The target was the bacterial S-adenosylmethionine decarboxylase proenzyme.

Target sequence: MNALGRQILVEFYHCNPRVLNDRDRIASAMGEAARLSGATVVEEVFHLFNPYGISGVVVIAESHLSIHTWPEYGYAAVDLFTCGEEILPEKAFEHLQKELGSESVSVMELKRGILEPKDKPLRHKPILPAEDTCGEAA

Starting minibinder sequence: GYTRKKVSPKSFERELRAALDELPDDPELRERIFRRHVARLEAARRLGPAIELRGVWLINNKGRRVELEVEPD

Co-folded model of the target and the binder:
Amino acid sequence: MNALGRQILVEFYHCNPRVLNDRDRIASAMGEAARLSGATVVEEVFHLFNPYGISGVVVIAESHLSIHTWPEYGYAAVDLFTCGEEILPEKAFEHLQKELGSESVSVMELKRGILEPKDKPLRHKPILPAEDTCGEAA
Amino acid sequence: GYTRKKVSPKSFERELRAALDELPDDPELRERIFRRHVARLEAARRLGPAIELRGVWLINNKGRRVELEVEPD
């Protein structure tokens, strides 16, 4: 694998609004999701906003898992960045989908930290010599 | 179930629309998801080599998962 980490963006739609505004249940679900994925939890911080909505972070060894909820839309956004090759993110969002009661999940995965400029010795934009030949009376 | 398809940038939109049919019938949400992922594919292609879009997954309320793995042209 030629990337330093994976950024995984998860959108949970059609969630149970009561769960999305339940700080203790969100905190418990997030911590368990991290553990089920194989991560080691370091710290957890969760805030319940007025009039509703939760933001929280689970700090895991060398990465993090975060959530923002919008109970008024039945929607939660979850971010996972992980450097661990043995982390199983699908275990985390399977658990979260169940706990949030989400009926539709959309996931995007990005590779980050691709550091191989020397692995591609070719790669030139085409040269457009017609412009040069027209302009030069040298 | 679980379906995994490799798609090109040219076929991505067609395959994404087909995959969205697996979600509950909410046309406005389906269109929002469609537009979001199309825009993100275009943005990732413009960002160059430091970031690579690996794929998009759609999961319905019965555990059905469709994964579209995006390949370069």

All structures and changes in binding described here were predicted by computation, and none was measured.

The first variant changed I to R at position 51 and W to R at position 57, both in the binder's second strand. Neither old residue had dependable contacts, because the starting design could not be placed reliably on the target. The variant ranked lower, leaving the starting design as the current lead. Its placement was also uncertain, so no contact explained the decline.

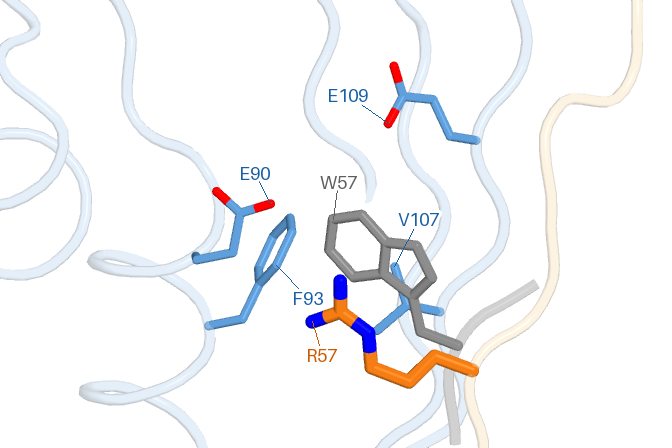
W to R at position 57, with the old side chain in gray, the new one in orange, and target E90, F93, V107 and E109 in blue. The close-ups each come from a single predicted structure, whose polar contacts are dashed; the text counts only contacts that most of the models share.

Next came A to G at position 50, in a loop, and G to A at position 55, in the second strand, again at sites with no assignable contacts. This variant ranked far higher and became the current lead. Binder G50 now formed a backbone hydrogen bond with target G113, as did binder A55 with target E109. Glycine may have freed the loop while alanine steadied the strand, but neither edit could be credited alone.

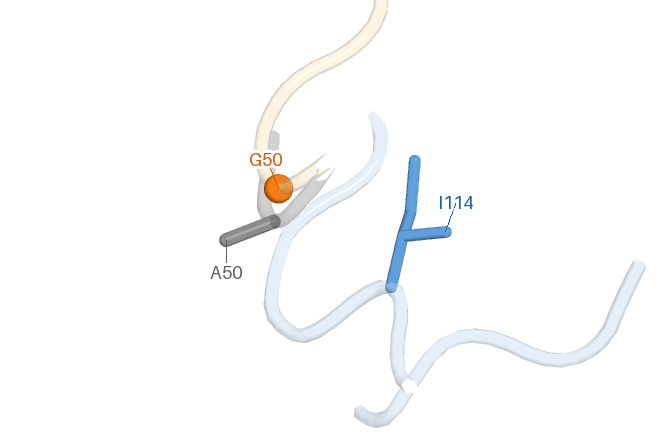
A to G at position 50, beside target I114.

Binder V56, in the second strand, rested against target M108. Changing V to L at position 56 gave a far poorer predicted binder. Leucine still touched M108, so no lost partner accounted for the drop. Valine branches close to the backbone and suits strands, and the longer leucine may have fitted this space less well.

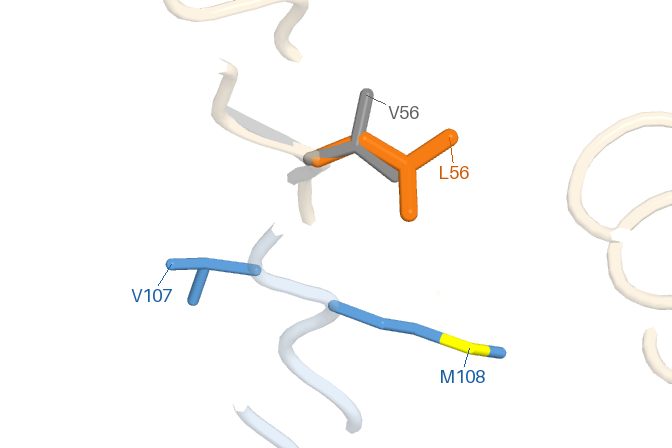
V to L at position 56, with target V107 and M108.

The edit A to R at position 55 replaced a residue that met target E109 through its backbone alone. The modelled interaction became much weaker. Arginine kept that hydrogen bond and added packing and a salt bridge with E109, but neighboring binder R54 lost its own salt bridge to the same glutamate. The new side chain seemed to make its contacts at a neighbor's expense.

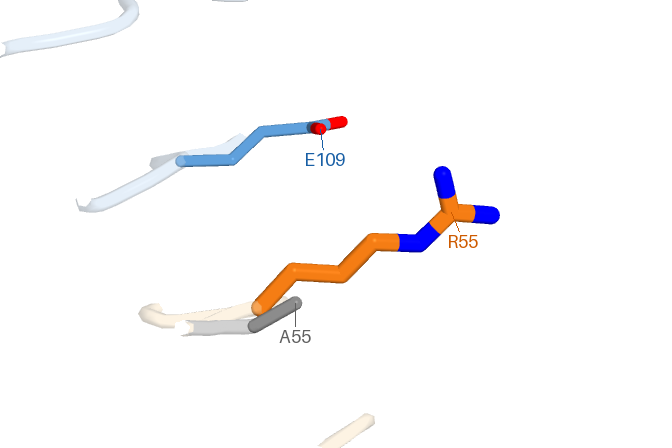
A to R at position 55, next to target E109.

Binder R54 had a backbone hydrogen bond and a salt bridge with target E109, and lay against target E109 and K111. With R to T at position 54, the design ranked lower. Threonine retained the backbone pairing and the K111 contact, and added a hydrogen bond to the E109 backbone. However, the salt bridge and packing with E109 disappeared, and binder E52 came away from target I114. A short, neutral side chain apparently could not replace arginine's reach and charge.

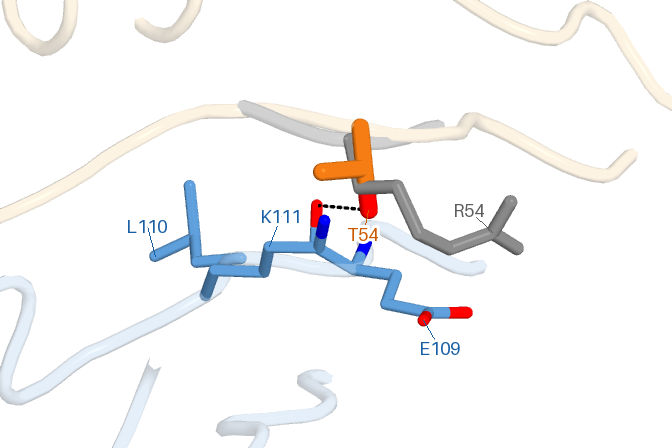
R to T at position 54, with target E109, L110 and K111.

Another variant combined D to V at position 26 with I to V at position 51. Binder D26, in a loop, had hydrogen-bonded to target H14, while I51 had leaned on target L110. The pair was computed to be strongly unfavorable. V51 still reached L110, but V26 found no lasting partner. Elsewhere, binder H37 gained packing against target S106 and binder R65 left target E90. Losing the loop's hydrogen bond was a plausible cause, though the edits were not separated.

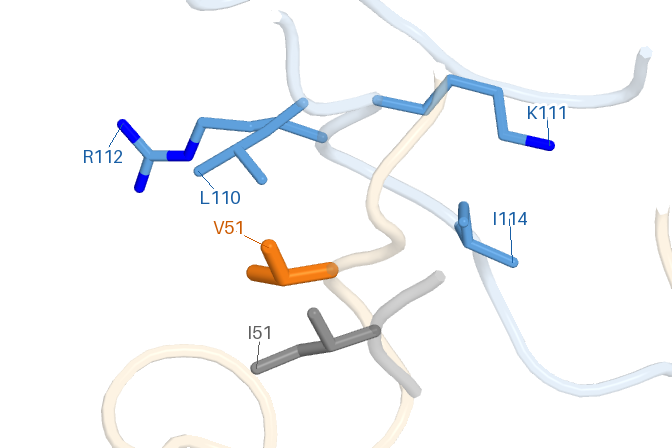
I to V at position 51, among target L110, K111, R112 and I114.

I to A at position 33 was paired with N to F at position 61. In the binder's second helix, I33 had nestled against target Y13 and S106, and loop residue N61 had met target E103 through packing and a backbone hydrogen bond. The variant ranked far lower and could no longer be positioned with confidence. Shrinking a hydrophobic contact or putting a bulky ring in a polar loop could each have been responsible.

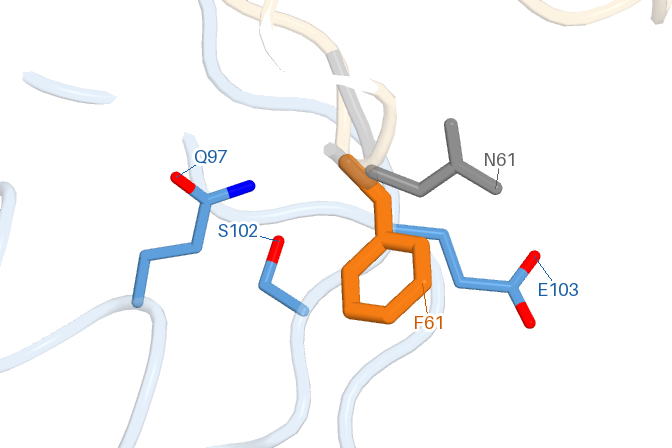
N to F at position 61, with target Q97, S102 and E103.

The following edits were L to G at position 23 and L to V at position 29. Binder L23 had touched target S104 from a loop, and L29 had touched target Y13 from the second helix. The result was a poorer predicted binder. Neither smaller residue held a consistent contact, and the binder sat differently on the target, suggesting that one or both leucines helped set its orientation.

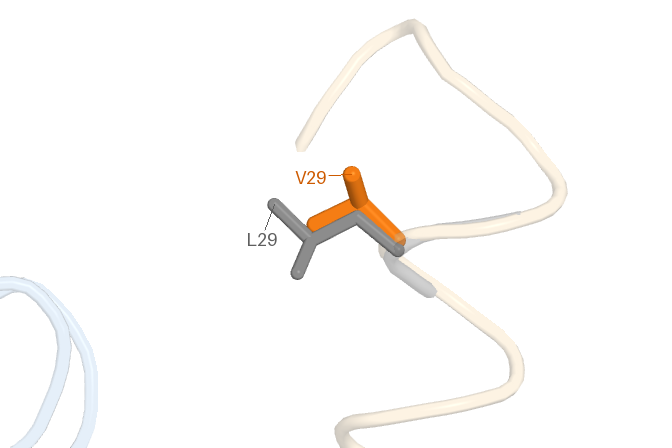
L to V at position 29, with the old binder overlaid on the new pose and no target residue near enough to draw.

Also in the second helix, binder H37 hydrogen-bonded to target S106 and lay against target M108. Changing H to Q at position 37 strengthened the modelled interaction, and this variant became the current lead. Glutamine gave up the M108 contact, kept the S106 bond and added one to the backbone of target V107. Its flexible amide, both a donor and an acceptor, probably matched these polar groups better than the rigid ring had.

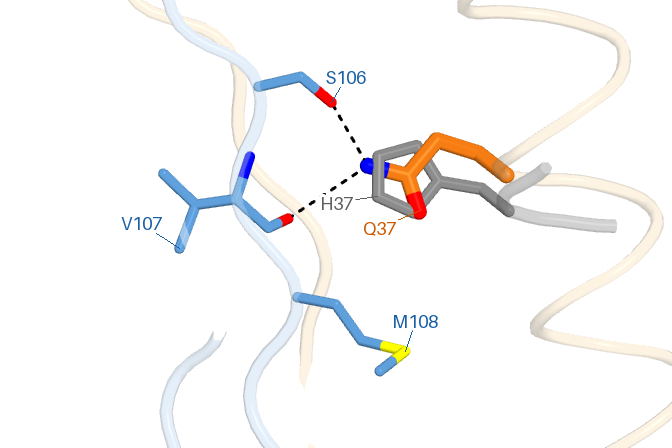
H to Q at position 37, facing target S106, V107 and M108.

On that background came D to N at position 26 and L to M at position 58. Binder D26 had supplied the hydrogen bond to target H14, and L58, in the second strand, had pressed against target S106. This was a much poorer predicted binder, with no dependable placement from which to read contacts. The aspartate's charge or the leucine's shape may have mattered, conservative as both edits looked.

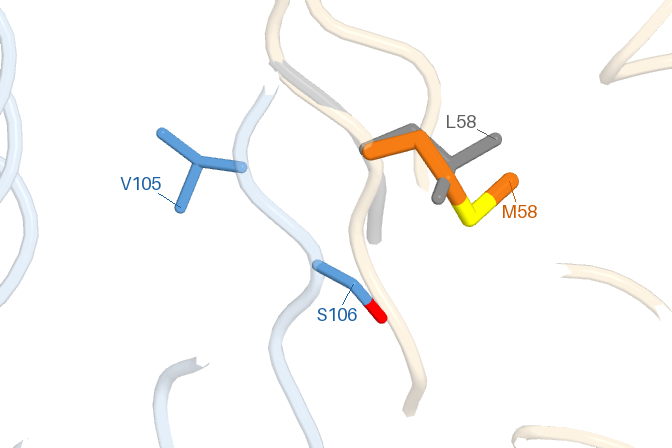
L to M at position 58, near target V105 and S106.

A to R at position 55 was then tried with Q37 in place, the alanine still joined to target E109 by its backbone. The edit was computed to be highly unfavorable. Arginine preserved that bond and again added packing and a salt bridge with E109, but this time binder W57 lost its contact with the glutamate. A different neighbor had given way, which again suggested crowding.

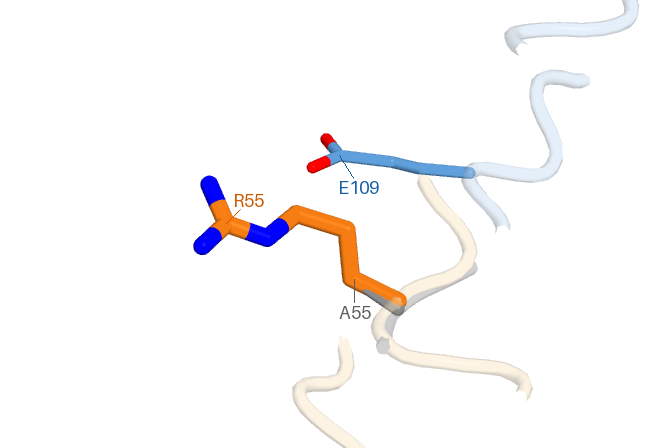
A to R at position 55, shown with target E109.

In the binder's third strand, R65 rested on target E90. The variant with R to T at position 65 ranked lower. Threonine made no persistent target contact, and binder W57 traded its packing against target E109 for E90. The long arginine may have helped keep the tryptophan in place, besides contributing a contact of its own.

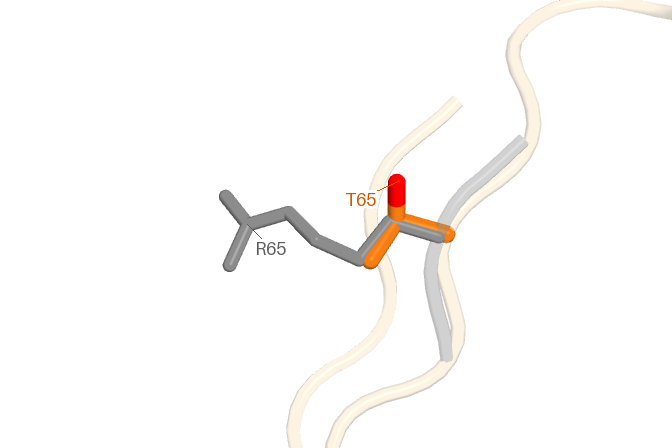
R to T at position 65, with the old binder superimposed on the new pose and no target residue within drawing range.

Two second-strand edits followed, I to V at position 51 and L to V at position 53. Both old residues had touched target L110, and L53 had also reached target M108. The variant was a better predicted binder and took over as the current lead. The valines kept those contacts, V51 added target R112, and binder R40 gained packing against target L9. Compact, strand-favoring side chains may have let the surfaces settle together, though neither edit was isolated. The presence of V51 here also cast more suspicion on the earlier D to V at position 26.

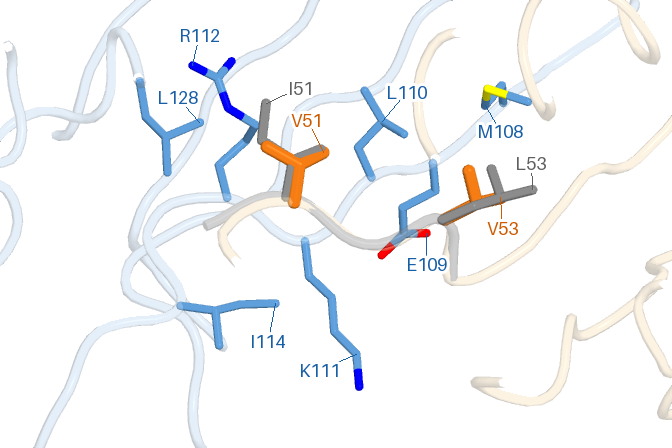
I to V at position 51 and L to V at position 53, with target residues including M108, L110 and R112.

The next variant joined A to R at position 55 with W to E at position 57. Binder A55 had paired with the backbone of target E109, while W57 had paired with that of target V107 and covered both V107 and E109. The modelled interaction weakened greatly. Both backbone bonds survived and R55 formed its salt bridge with E109, but E57 packed only against V107. Binder L23, I59 and N60 lost contacts with target S104, V105 and Q97, respectively, hinting that the disturbance had spread along the interface.

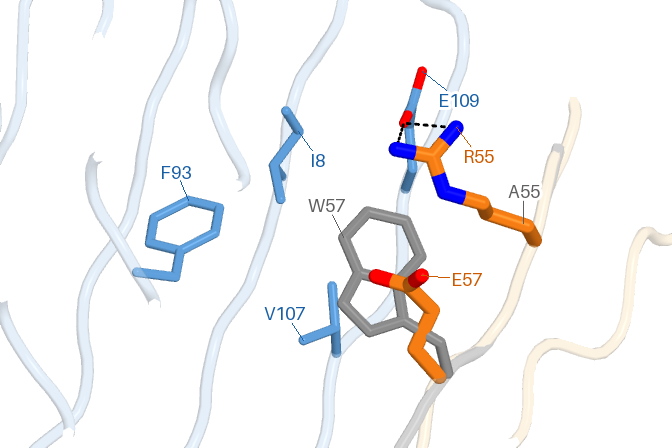
W to E at position 57 and A to R at position 55, with target I8, F93, V107 and E109.

A to R at position 55 was also made alone in this lead, where alanine's sole contact remained the backbone bond to target E109. It ranked lower. Arginine kept the bond, packed against E109 and formed the salt bridge, but sat near the positive target R6, while binder R54 came close to the positive target K111. Repulsion probably offset the attraction, another sign that this neighborhood had trouble accommodating a second arginine.

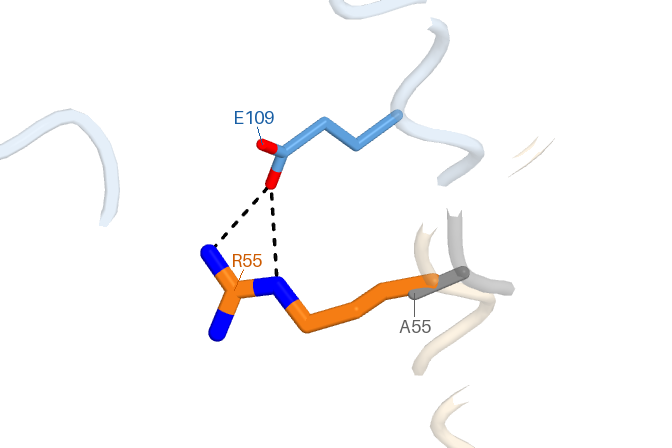
A to R at position 55, alongside target E109.

R to L at position 36 was combined with W to E at position 57. From the second helix, binder R36 had packed against target E11, formed a salt bridge with it and hydrogen-bonded to target Y75; W57 had spanned target V107 and E109. The combination ranked far below the current lead. L36 retained only the packing, and E57 only the V107 contacts. Binder L23 also left target S104, and binder G50 lost a backbone bond, by then made with target I114. Removing the helix's polar links and removing the strand's large ring could both have contributed.

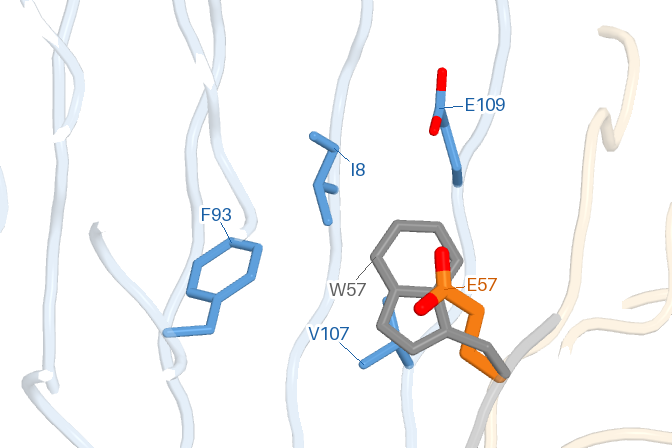
W to E at position 57, amid target I8, F93, V107 and E109.

A further variant carried K to A at position 6 and V to L at position 56. Binder K6, in the first strand, had no regular target partner, whereas V56 sat against target M108. These edits were computed to be very unfavorable. A6 likewise had no partner, and L56 merely grazed target V107 and M108. Since leucine here had already caused a large drop by itself, it was the likelier cause.

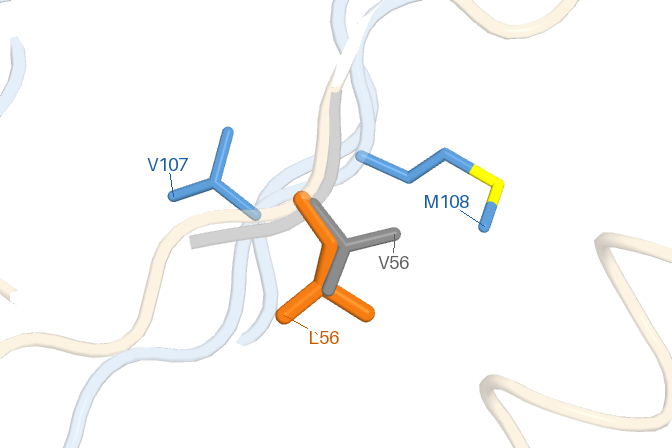
V to L at position 56, beside target V107 and M108.

E to Q at position 52 came with L to F at position 58, both in the second strand. Binder E52 had shared a backbone bond with target K111 and leaned on target I114, and L58 had touched target S106. A far poorer predicted binder resulted. Q52 kept the backbone bond but lost I114, while F58 still met S106. That modest difference did not readily explain so large a drop, although lost charge near K111 or the ring's bulk might have played a part.

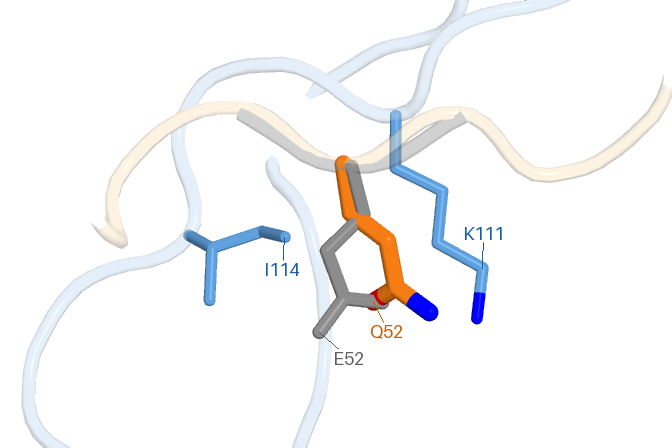
E to Q at position 52, with target K111 and I114.

W to E at position 57 was also paired with V to L at position 66. Binder W57 had lain across target V107 and E109, while V66, in the third strand, had no sustained target contact. The modelled interaction got much weaker. L66 gained no partner, E57 kept only the V107 contacts, and binder L23 again parted from target S104. All three variants containing E57 had fallen far, each with a different second edit. That suggested a cost to replacing a broad ring with a negative charge near E109, though the edit was never tested alone.

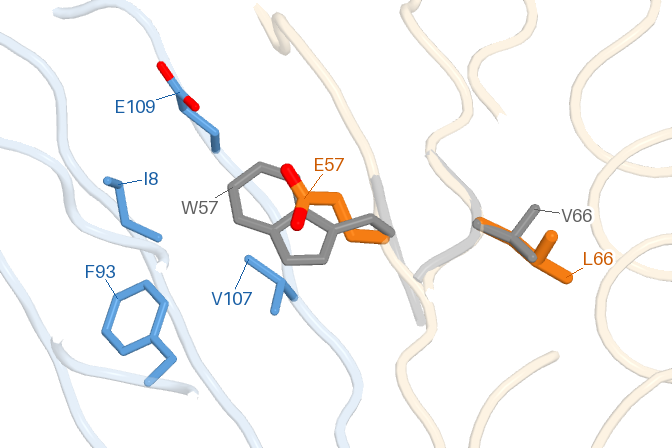
W to E at position 57 and V to L at position 66, with target I8, F93, V107 and E109.

The best design overall carried A to G at position 50, G to A at position 55, H to Q at position 37, I to V at position 51 and L to V at position 53. It ranked far above the start, and its interface was predicted with confidence.

Final sequence: GYTRKKVSPKSFERELRAALDELPDDPELRERIFRRQVARLEAARRLGPGVEVRAVWLINNKGRRVELEVEPD

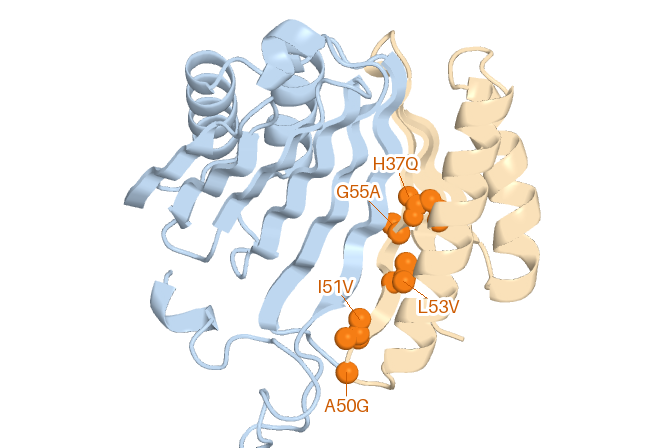
The whole final complex, with the target in pale blue, the binder in pale orange and the side chains that differ from the start as orange spheres.

The predictions favored a binder whose positions 50 to 61 ran along target E103 to I114, held by backbone hydrogen bonds. In that stretch they preferred glycine at 50 together with a small alanine at 55, and compact valines at 51, 53 and 56 against target M108 and L110. They also favored a long, positive arginine at 54 for target E109 and a broad tryptophan at 57 over target V107 and E109, with binder R65 nearby on target E90.

On the binder's second helix, the favored design offered a flexible amide at 37 to target S106 and V107, arginines at 36 and 40 to target E11, and hydrophobic side chains at 29 and 33 to target Y13. The case for keeping binder L23, D26, L29, I33, R36, E52, W57, L58 and N61 came only from paired edits, and R40 was never varied. The predictions argued most consistently against arginine at 55, leucine at 56 and charged replacements at 57. Even a new salt bridge was disfavored when it came with disturbed neighbors or nearby like charges.